Target, a RidA family protein from Catenulispora: MTDDRLTLLNPPGLHPTSGYAHVTIAPAGRTAHLAGLCPLDADEKVVGPDLDTQIDQLVANALTILRASGATPHDVVRSVIYVVSDQSAVLAAAWDRLTASELGPAFRTASTLLGVAALGYGGQLIEVDLTAALEG

Starting antibody Fv, with heavy (HC) and light (LC) chains each numbered sequentially: VH: QVQLKESGPDLVQPSQTLSLTCTVSGFSLTAYKVHWVRQPPGKGLEWVGTLLFFGSTIYNSALKSRLSISRDTSKNQVFLKLSSLETEDTAMYYCTRQGLGNRGRSGLDYWGQGTSVTVSS VL: DIQMTQTTSSLSASLGDRVTFSCRASQDIWDYLNWYQQKPDGTVKLLIFYASKLQSGVPSRFSGSGSGTDYSLTIANLEQEDFATYFCQQSYKAKLTFGSGTKLEIK

A model of the two together, with the target as the first chain:
Amino acid sequence: MTDDRLTLLNPPGLHPTSGYAHVTIAPAGRTAHLAGLCPLDADEKVVGPDLDTQIDQLVANALTILRASGATPHDVVRSVIYVVSDQSAVLAAAWDRLTASELGPAFRTASTLLGVAALGYGGQLIEVDLTAALEG
Amino acid sequence: QVQLKESGPDLVQPSQTLSLTCTVSGFSLTAYKVHWVRQPPGKGLEWVGTLLFFGSTIYNSALKSRLSISRDTSKNQVFLKLSSLETEDTAMYYCTRQGLGNRGRSGLDYWGQGTSVTVSS
Amino acid sequence: DIQMTQTTSSLSASLGDRVTFSCRASQDIWDYLNWYQQKPDGTVKLLIFYASKLQSGVPSRFSGSGSGTDYSLTIANLEQEDFATYFCQQSYKAKLTFGSGTKLEIK
């Protein structure tokens, strides 16, 4: 059962992307707006302390929330990735790990990758904001 | 025109380090994942490892302790180093890229011709 | 790791025949299943991606089907150039795995 409801557009004349799309066009319908995904375990504790461990927990949480919403990573139309760092190399490594994970299909659409000074939970190094288009 | 070409020594000795180069053209190494795949004589294809968009790597667990994949984006080259060679490392070695497809759902769409490596005393 | 099983190591067929290759994954791979042709000279070519999508430049006599854990490649009207080895491969996990291959030989 192929789900190709989304249109991904990479206009000529723009830079080649690294896995994401310049534009995502979703059909009319219901939209799921996920709260910021954090690397918390079931007891509201930030895992870690390292970024890779936090990414892996965040991915597991994202898959759980997407399933509960009736969505898969392929339904994600937009993502915003927040990494606690002022180093572009750290942001690039986060991108590589996220795109290689089971959540990876979520990052084939429009995406924003940002370094930030801090996130809301102590020790938190990553947060991801996802928006998904649901079948109606 | 998308091309990948493997190069390196065709005969190496056990315990030495294999060094292979994949030279690419027609695409950016930051826009596509590149994989190394090998095939021992008379056997099937075995994934060796992957170079991700920004230089992170994933390795086959059986080879991980001996394996290093890296790149030089300015020269359009991807490198494979496999240390502590064994005769079982004799294989055809391919580099290949992962396509993006219409929706990012694609296979390995372009392959090099492969380079034959024999590990023998 | 995801095991990909191609239980048949070789098939024999004649020009014009229809053949089907089977591939089974050790877990659901959500249609992230690709098929490759390897010619006797070692060249490898993508035929089918995402279980059923035909790669650009591949003749329409090739088709893919299946879902979940069970997938198939079908070649209708075999031609001389189709006698080769066929591999399935999953890309659901970043650690890629291939089936052992099925060689198609001329009868």

All structures and outcomes here were predicted by a model, and none was measured.

## Mutant 1

The substitutions were HC Ala31Ser/Gly55Arg. Ala31 (CDR-H1) grazed target residues 16–18, and the backbone of Gly55 (CDR-H2) hydrogen-bonded to target Asp96. The modelled interaction got much weaker, so the starting Fv remained the working design. No reliable pose emerged; arginine may have been too bulky beside the Asp96 helix.

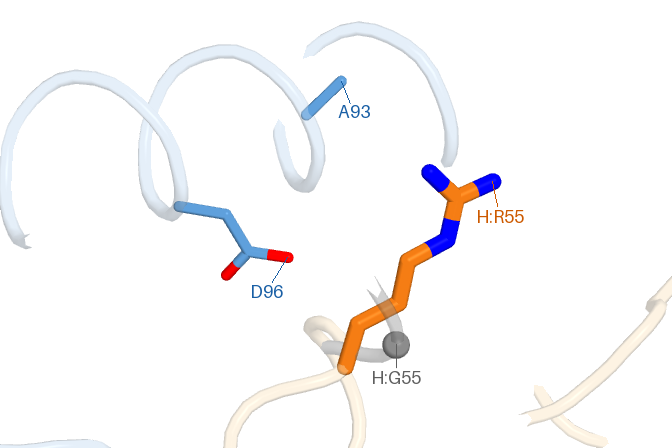
HC Gly55Arg near target Ala93 and Asp96, with old side chains gray, new ones orange and target residues blue. Each close-up shows one of several predicted models, with close polar atoms joined by dashes; the text counts only contacts that most of the models share.

## Mutant 2

In HC Phe53Leu/Arg103Pro, the outgoing Phe53 (CDR-H2) had rested on target Ser18 and Gly19, its backbone bonded to Asp96, while Arg103 (CDR-H3) lay against target Asp4. This pair was predicted to diminish binding sharply. The model could not place the binder with confidence, perhaps because leucine lacks a flat ring or proline constrained CDR-H3.

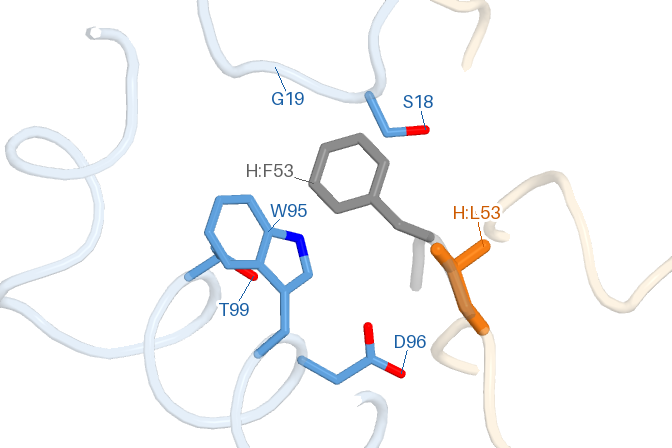
HC Phe53Leu with target Ser18, Gly19, Trp95, Asp96 and Thr99.

## Mutant 3

LC Asp31Asn/Tyr92Phe changed two marginal contacts: Asp31 (CDR-L1) with target Met1, and Tyr92 (CDR-L3) with target Glu102. The modelled interface deteriorated. Phe92 settled against Glu102 and Asn31 had no lasting contact, which hardly explained the decline.

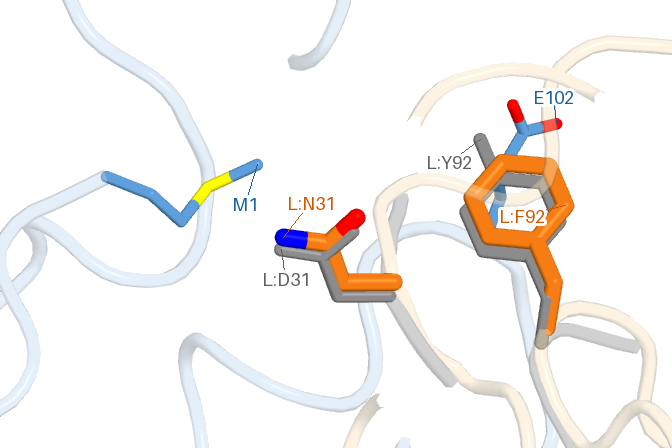
LC Asp31Asn/Tyr92Phe with target Met1 and Glu102.

## Mutant 4

HC Gly55Ala came with LC Tyr92Asp, replacing the glycine bonded to target Asp96 and the tyrosine brushing target Glu102. The mutant was predicted to bind worse. In a shifted pose, Asp92 formed a salt bridge with target Arg108 and a hydrogen bond to His74. However, Ala55 lost the Asp96 bond, HC Leu52 left target Ala100, and LC Tyr32 left target His74, losses that probably outweighed the gains.

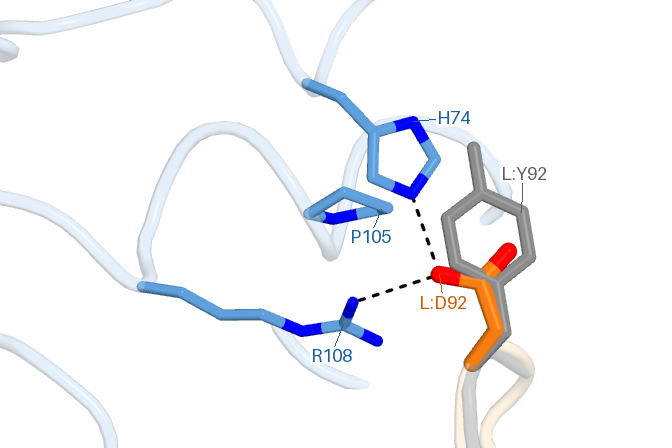
LC Tyr92Asp with target His74, Pro105 and Arg108, the earlier binder superimposed on the mutant's pose.

## Mutant 5

HC Tyr32His, at a CDR-H1 position with no stable target contact, was paired with LC Tyr92Phe at the fringe of target Glu102. The modelled interaction got stronger, and this became the working design. Neither new side chain held on to the target, but HC Arg105 gained a hydrogen bond to the backbone of target Ala100, suggesting an indirect effect.

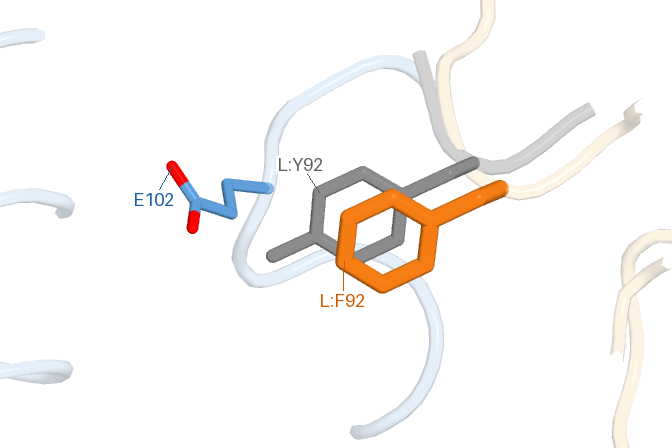
LC Tyr92Phe with target Glu102.

## Mutant 6

HC Phe53Leu/Arg105Ile removed the ring on target Ser18 and Gly19 and the CDR-H3 arginine that bonded to the backbone of target Thr99, Ala100 and Ser101. By the model, this mutant was far less likely to bind. Its pose was unresolved. Isoleucine's side chain cannot donate hydrogen bonds, though Phe53Leu, shared with mutant 2, could also have been responsible.

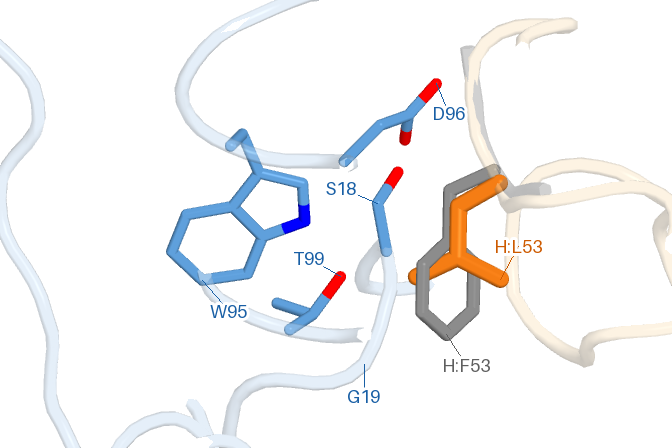
HC Phe53Leu beside target Ser18, Gly19, Trp95, Asp96 and Thr99.

## Mutant 7

HC Leu52Tyr/Arg105His altered the CDR-H2 leucine lying on target Asp96 and Ala100, along with the same backbone-binding arginine. Predicted binding fell steeply, and no dependable pose was found. Tyrosine may have crowded the helix, or histidine may have been too short to replace arginine's bonds.

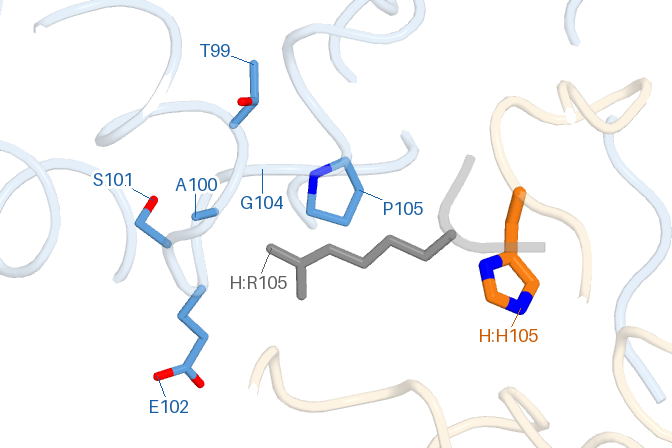
HC Arg105His superimposed on the earlier pose, with target residues 99–102, Gly104 and Pro105.

## Mutant 8

HC Arg103Tyr and LC Tyr32His both affected residues touching target His74, to which the CDR-L1 tyrosine also hydrogen-bonded. The combination was predicted to diminish binding. Tyr103 only skimmed target Arg108 and His32 kept no regular contact, so the likely cost was losing both partners of His74.

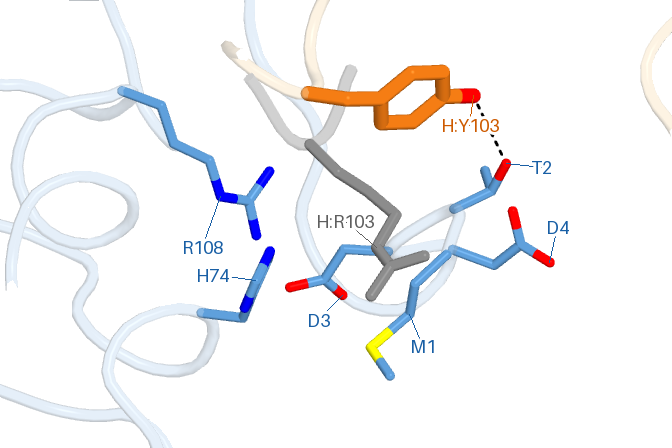
HC Arg103Tyr with target residues 1–4, His74 and Arg108.

## Mutant 9

HC Ser56Thr was combined with LC Tyr32Gln. Ser56 (CDR-H2) had bonded to target Asp96 through both backbone and side chain, and Tyr32 had held target His74. The modelled interaction got weaker. Thr56 kept serine's contacts, but Gln32 left His74. The pose shifted, adding contacts with target Thr99 and Glu102 while costing HC Gly55 its Asp96 bond and HC Arg105 two backbone bonds. Either the missing ring or threonine's extra methyl could have prompted the move.

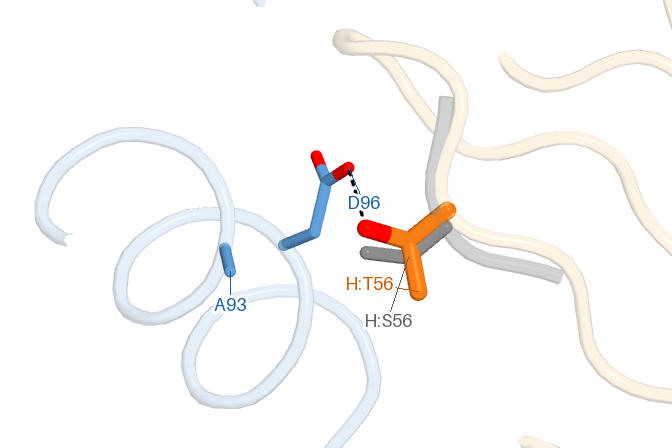
HC Ser56Thr with target Ala93 and Asp96.

## Mutant 10

HC Leu52Lys and LC Asp31Asn replaced the leucine on target Asp96 and Ala100 and an aspartate grazing target Met1 and Thr2. The result was predicted to bind worse. The binder adopted a different pose in which neither new residue engaged the target. Despite the nearby acid, lysine's charge probably fitted poorly in a spot that had held a nonpolar side chain.

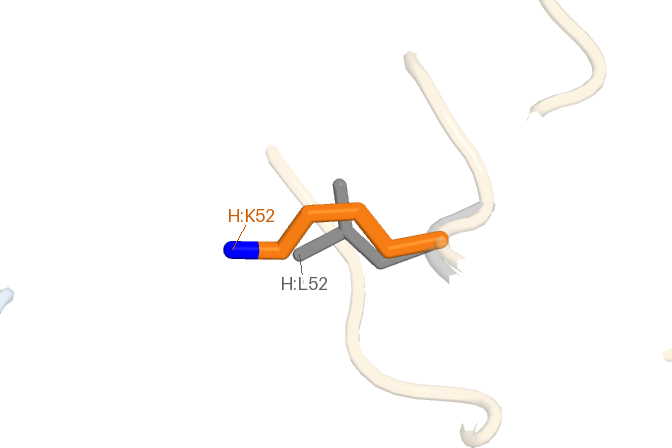
HC Leu52Lys, the earlier binder superimposed on the mutant's pose, with no target residue near enough to draw.

## Mutant 11

HC Phe54Tyr accompanied LC Tyr32His. Phe54 (CDR-H2) had nestled among target Ser18, Ala92, Trp95 and Asp96, and Tyr32 against target His74. The modelled interface deteriorated greatly. Tyr54 retained the packing and added a hydrogen bond to Ser18, but His32 scarcely reached His74, and HC Arg105 lost its bonds to target Thr99 and Ala100. Those losses, or the cost of burying a hydroxyl, may have been the cause.

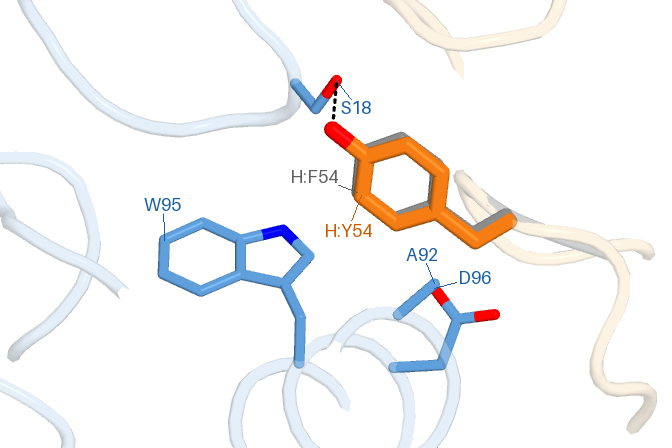
HC Phe54Tyr with target Ser18, Ala92, Trp95 and Asp96.

## Mutant 12

HC Thr30Ile/Ala31Pro changed CDR-H1, where the Thr30 backbone bonded to target Ser18 and Ala31 lightly touched the same loop. Binding became much less likely, by the model, and no trustworthy pose remained. Proline's rigidity or isoleucine's bulk may have disturbed the fit against that loop.

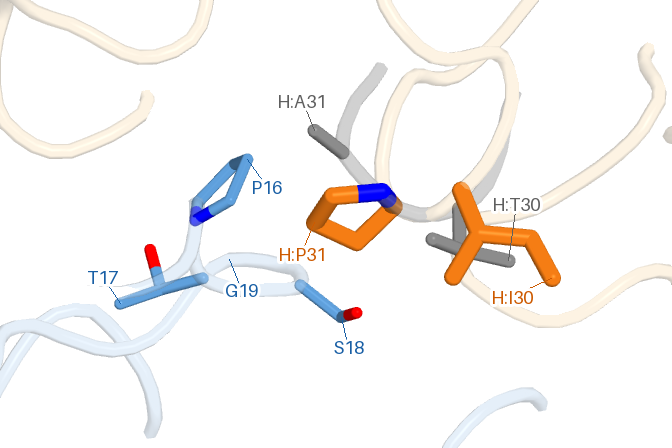
HC Thr30Ile/Ala31Pro superimposed on the earlier pose, with target Pro16, Thr17, Ser18 and Gly19.

## Mutant 13

HC Lys33Phe was made with LC Ser91Asn. Lys33 (CDR-H1) had only brushed target Thr99, and Ser91 (CDR-L3) had no consistent contact. The pair was predicted to boost binding and joined the working design. Phe33 covered target Thr99 and Ala100, whose methyl groups plausibly suited a ring better than a charge; Asn91 stayed out of contact. HC Phe53 also reached target Thr99, while CDR-H3 traded bonds to Arg108 and Thr99 for contacts with His74 and Leu8.

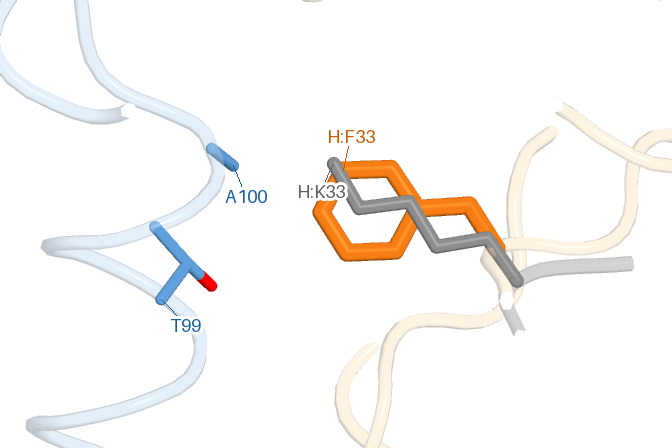
HC Lys33Phe with target Thr99 and Ala100.

## Mutant 14

HC Leu52Lys/Gly104Glu put charges in place of the leucine on target Asp96 and Ala100 and a CDR-H3 glycine just touching target Arg108. The mutant was predicted to bind far worse. It had no convincing pose. Lysine again removed a nonpolar contact, and glutamate may have lacked room or restricted the loop.

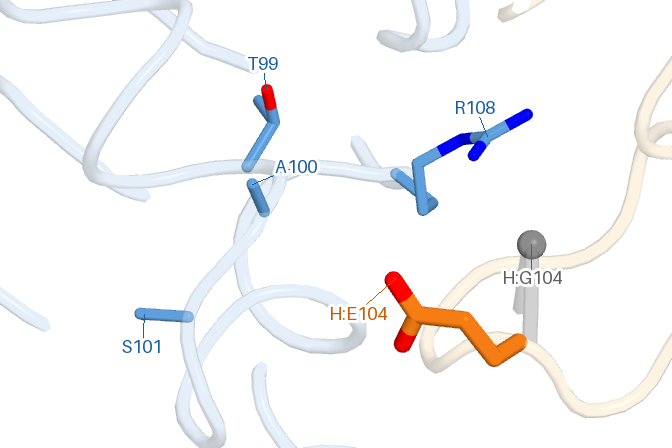
HC Gly104Glu superimposed on the earlier pose, with target Thr99, Ala100, Ser101 and Arg108.

## Mutant 15

HC Leu100Gln was paired with LC Phe92Trp. Leu100 (CDR-H3) had made slight contact with target Arg108, and Phe92 by then rested on target Glu102. The modelled interface improved, and both substitutions were kept. Gln100 hydrogen-bonded to Arg108, while the larger Trp92 spanned Glu102 and target Leu63. Either gain could have accounted for the result.

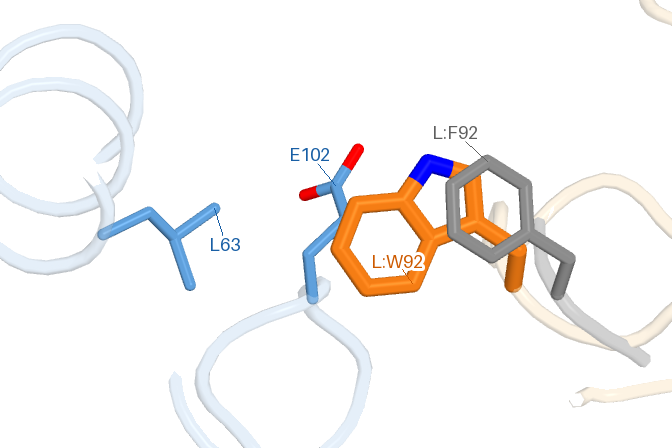
LC Phe92Trp with target Leu63 and Glu102.

## Final design

Mutant 15 was the best overall, with a confidently modelled interface and far better predicted binding than the start. It carried HC Tyr32His/Lys33Phe/Leu100Gln and LC Ser91Asn/Tyr92Trp.

Final sequence: VH: QVQLKESGPDLVQPSQTLSLTCTVSGFSLTAHFVHWVRQPPGKGLEWVGTLLFFGSTIYNSALKSRLSISRDTSKNQVFLKLSSLETEDTAMYYCTRQGQGNRGRSGLDYWGQGTSVTVSS VL: DIQMTQTTSSLSASLGDRVTFSCRASQDIWDYLNWYQQKPDGTVKLLIFYASKLQSGVPSRFSGSGSGTDYSLTIANLEQEDFATYFCQQNWKAKLTFGSGTKLEIK

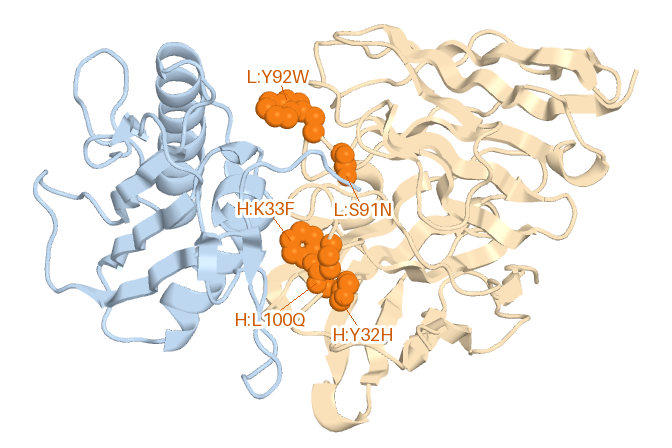
The final complex, with the target pale blue, the binder pale orange and side chains differing from the start as orange spheres.

## What the predictions favor

Substitutions were always paired, so individual preferences remain inferences. The predictions favored nonpolar cover for the target's Ala92–Ala100 helix and nearby Ser18 loop, supplied by HC Phe33, Leu52, Phe53 and Phe54. Target Asp96 took hydrogen bonds from the HC 53–56 backbone and the Ser56 hydroxyl, with glycine preferred at 55.

Elsewhere, the model favored long hydrogen-bond donor HC Arg105 at the backbone of target Ala100 and Ser101, LC Tyr32 and HC Arg103 around target His74, a neutral polar HC Gln100 facing target Arg108, and a large ring at LC 92 over target Leu63 and Glu102. Salt bridges joined HC Arg103 to target Asp4 and LC Lys93 to Glu102.

The predictions argued against lysine or tyrosine at HC 52, leucine at HC 53, a side chain at HC 55, proline at HC 31 or 103, and replacing HC Arg105 or LC Tyr32. New polar bonds did not pay when established contacts were lost; the modelled gains came from changing residues that had contributed little.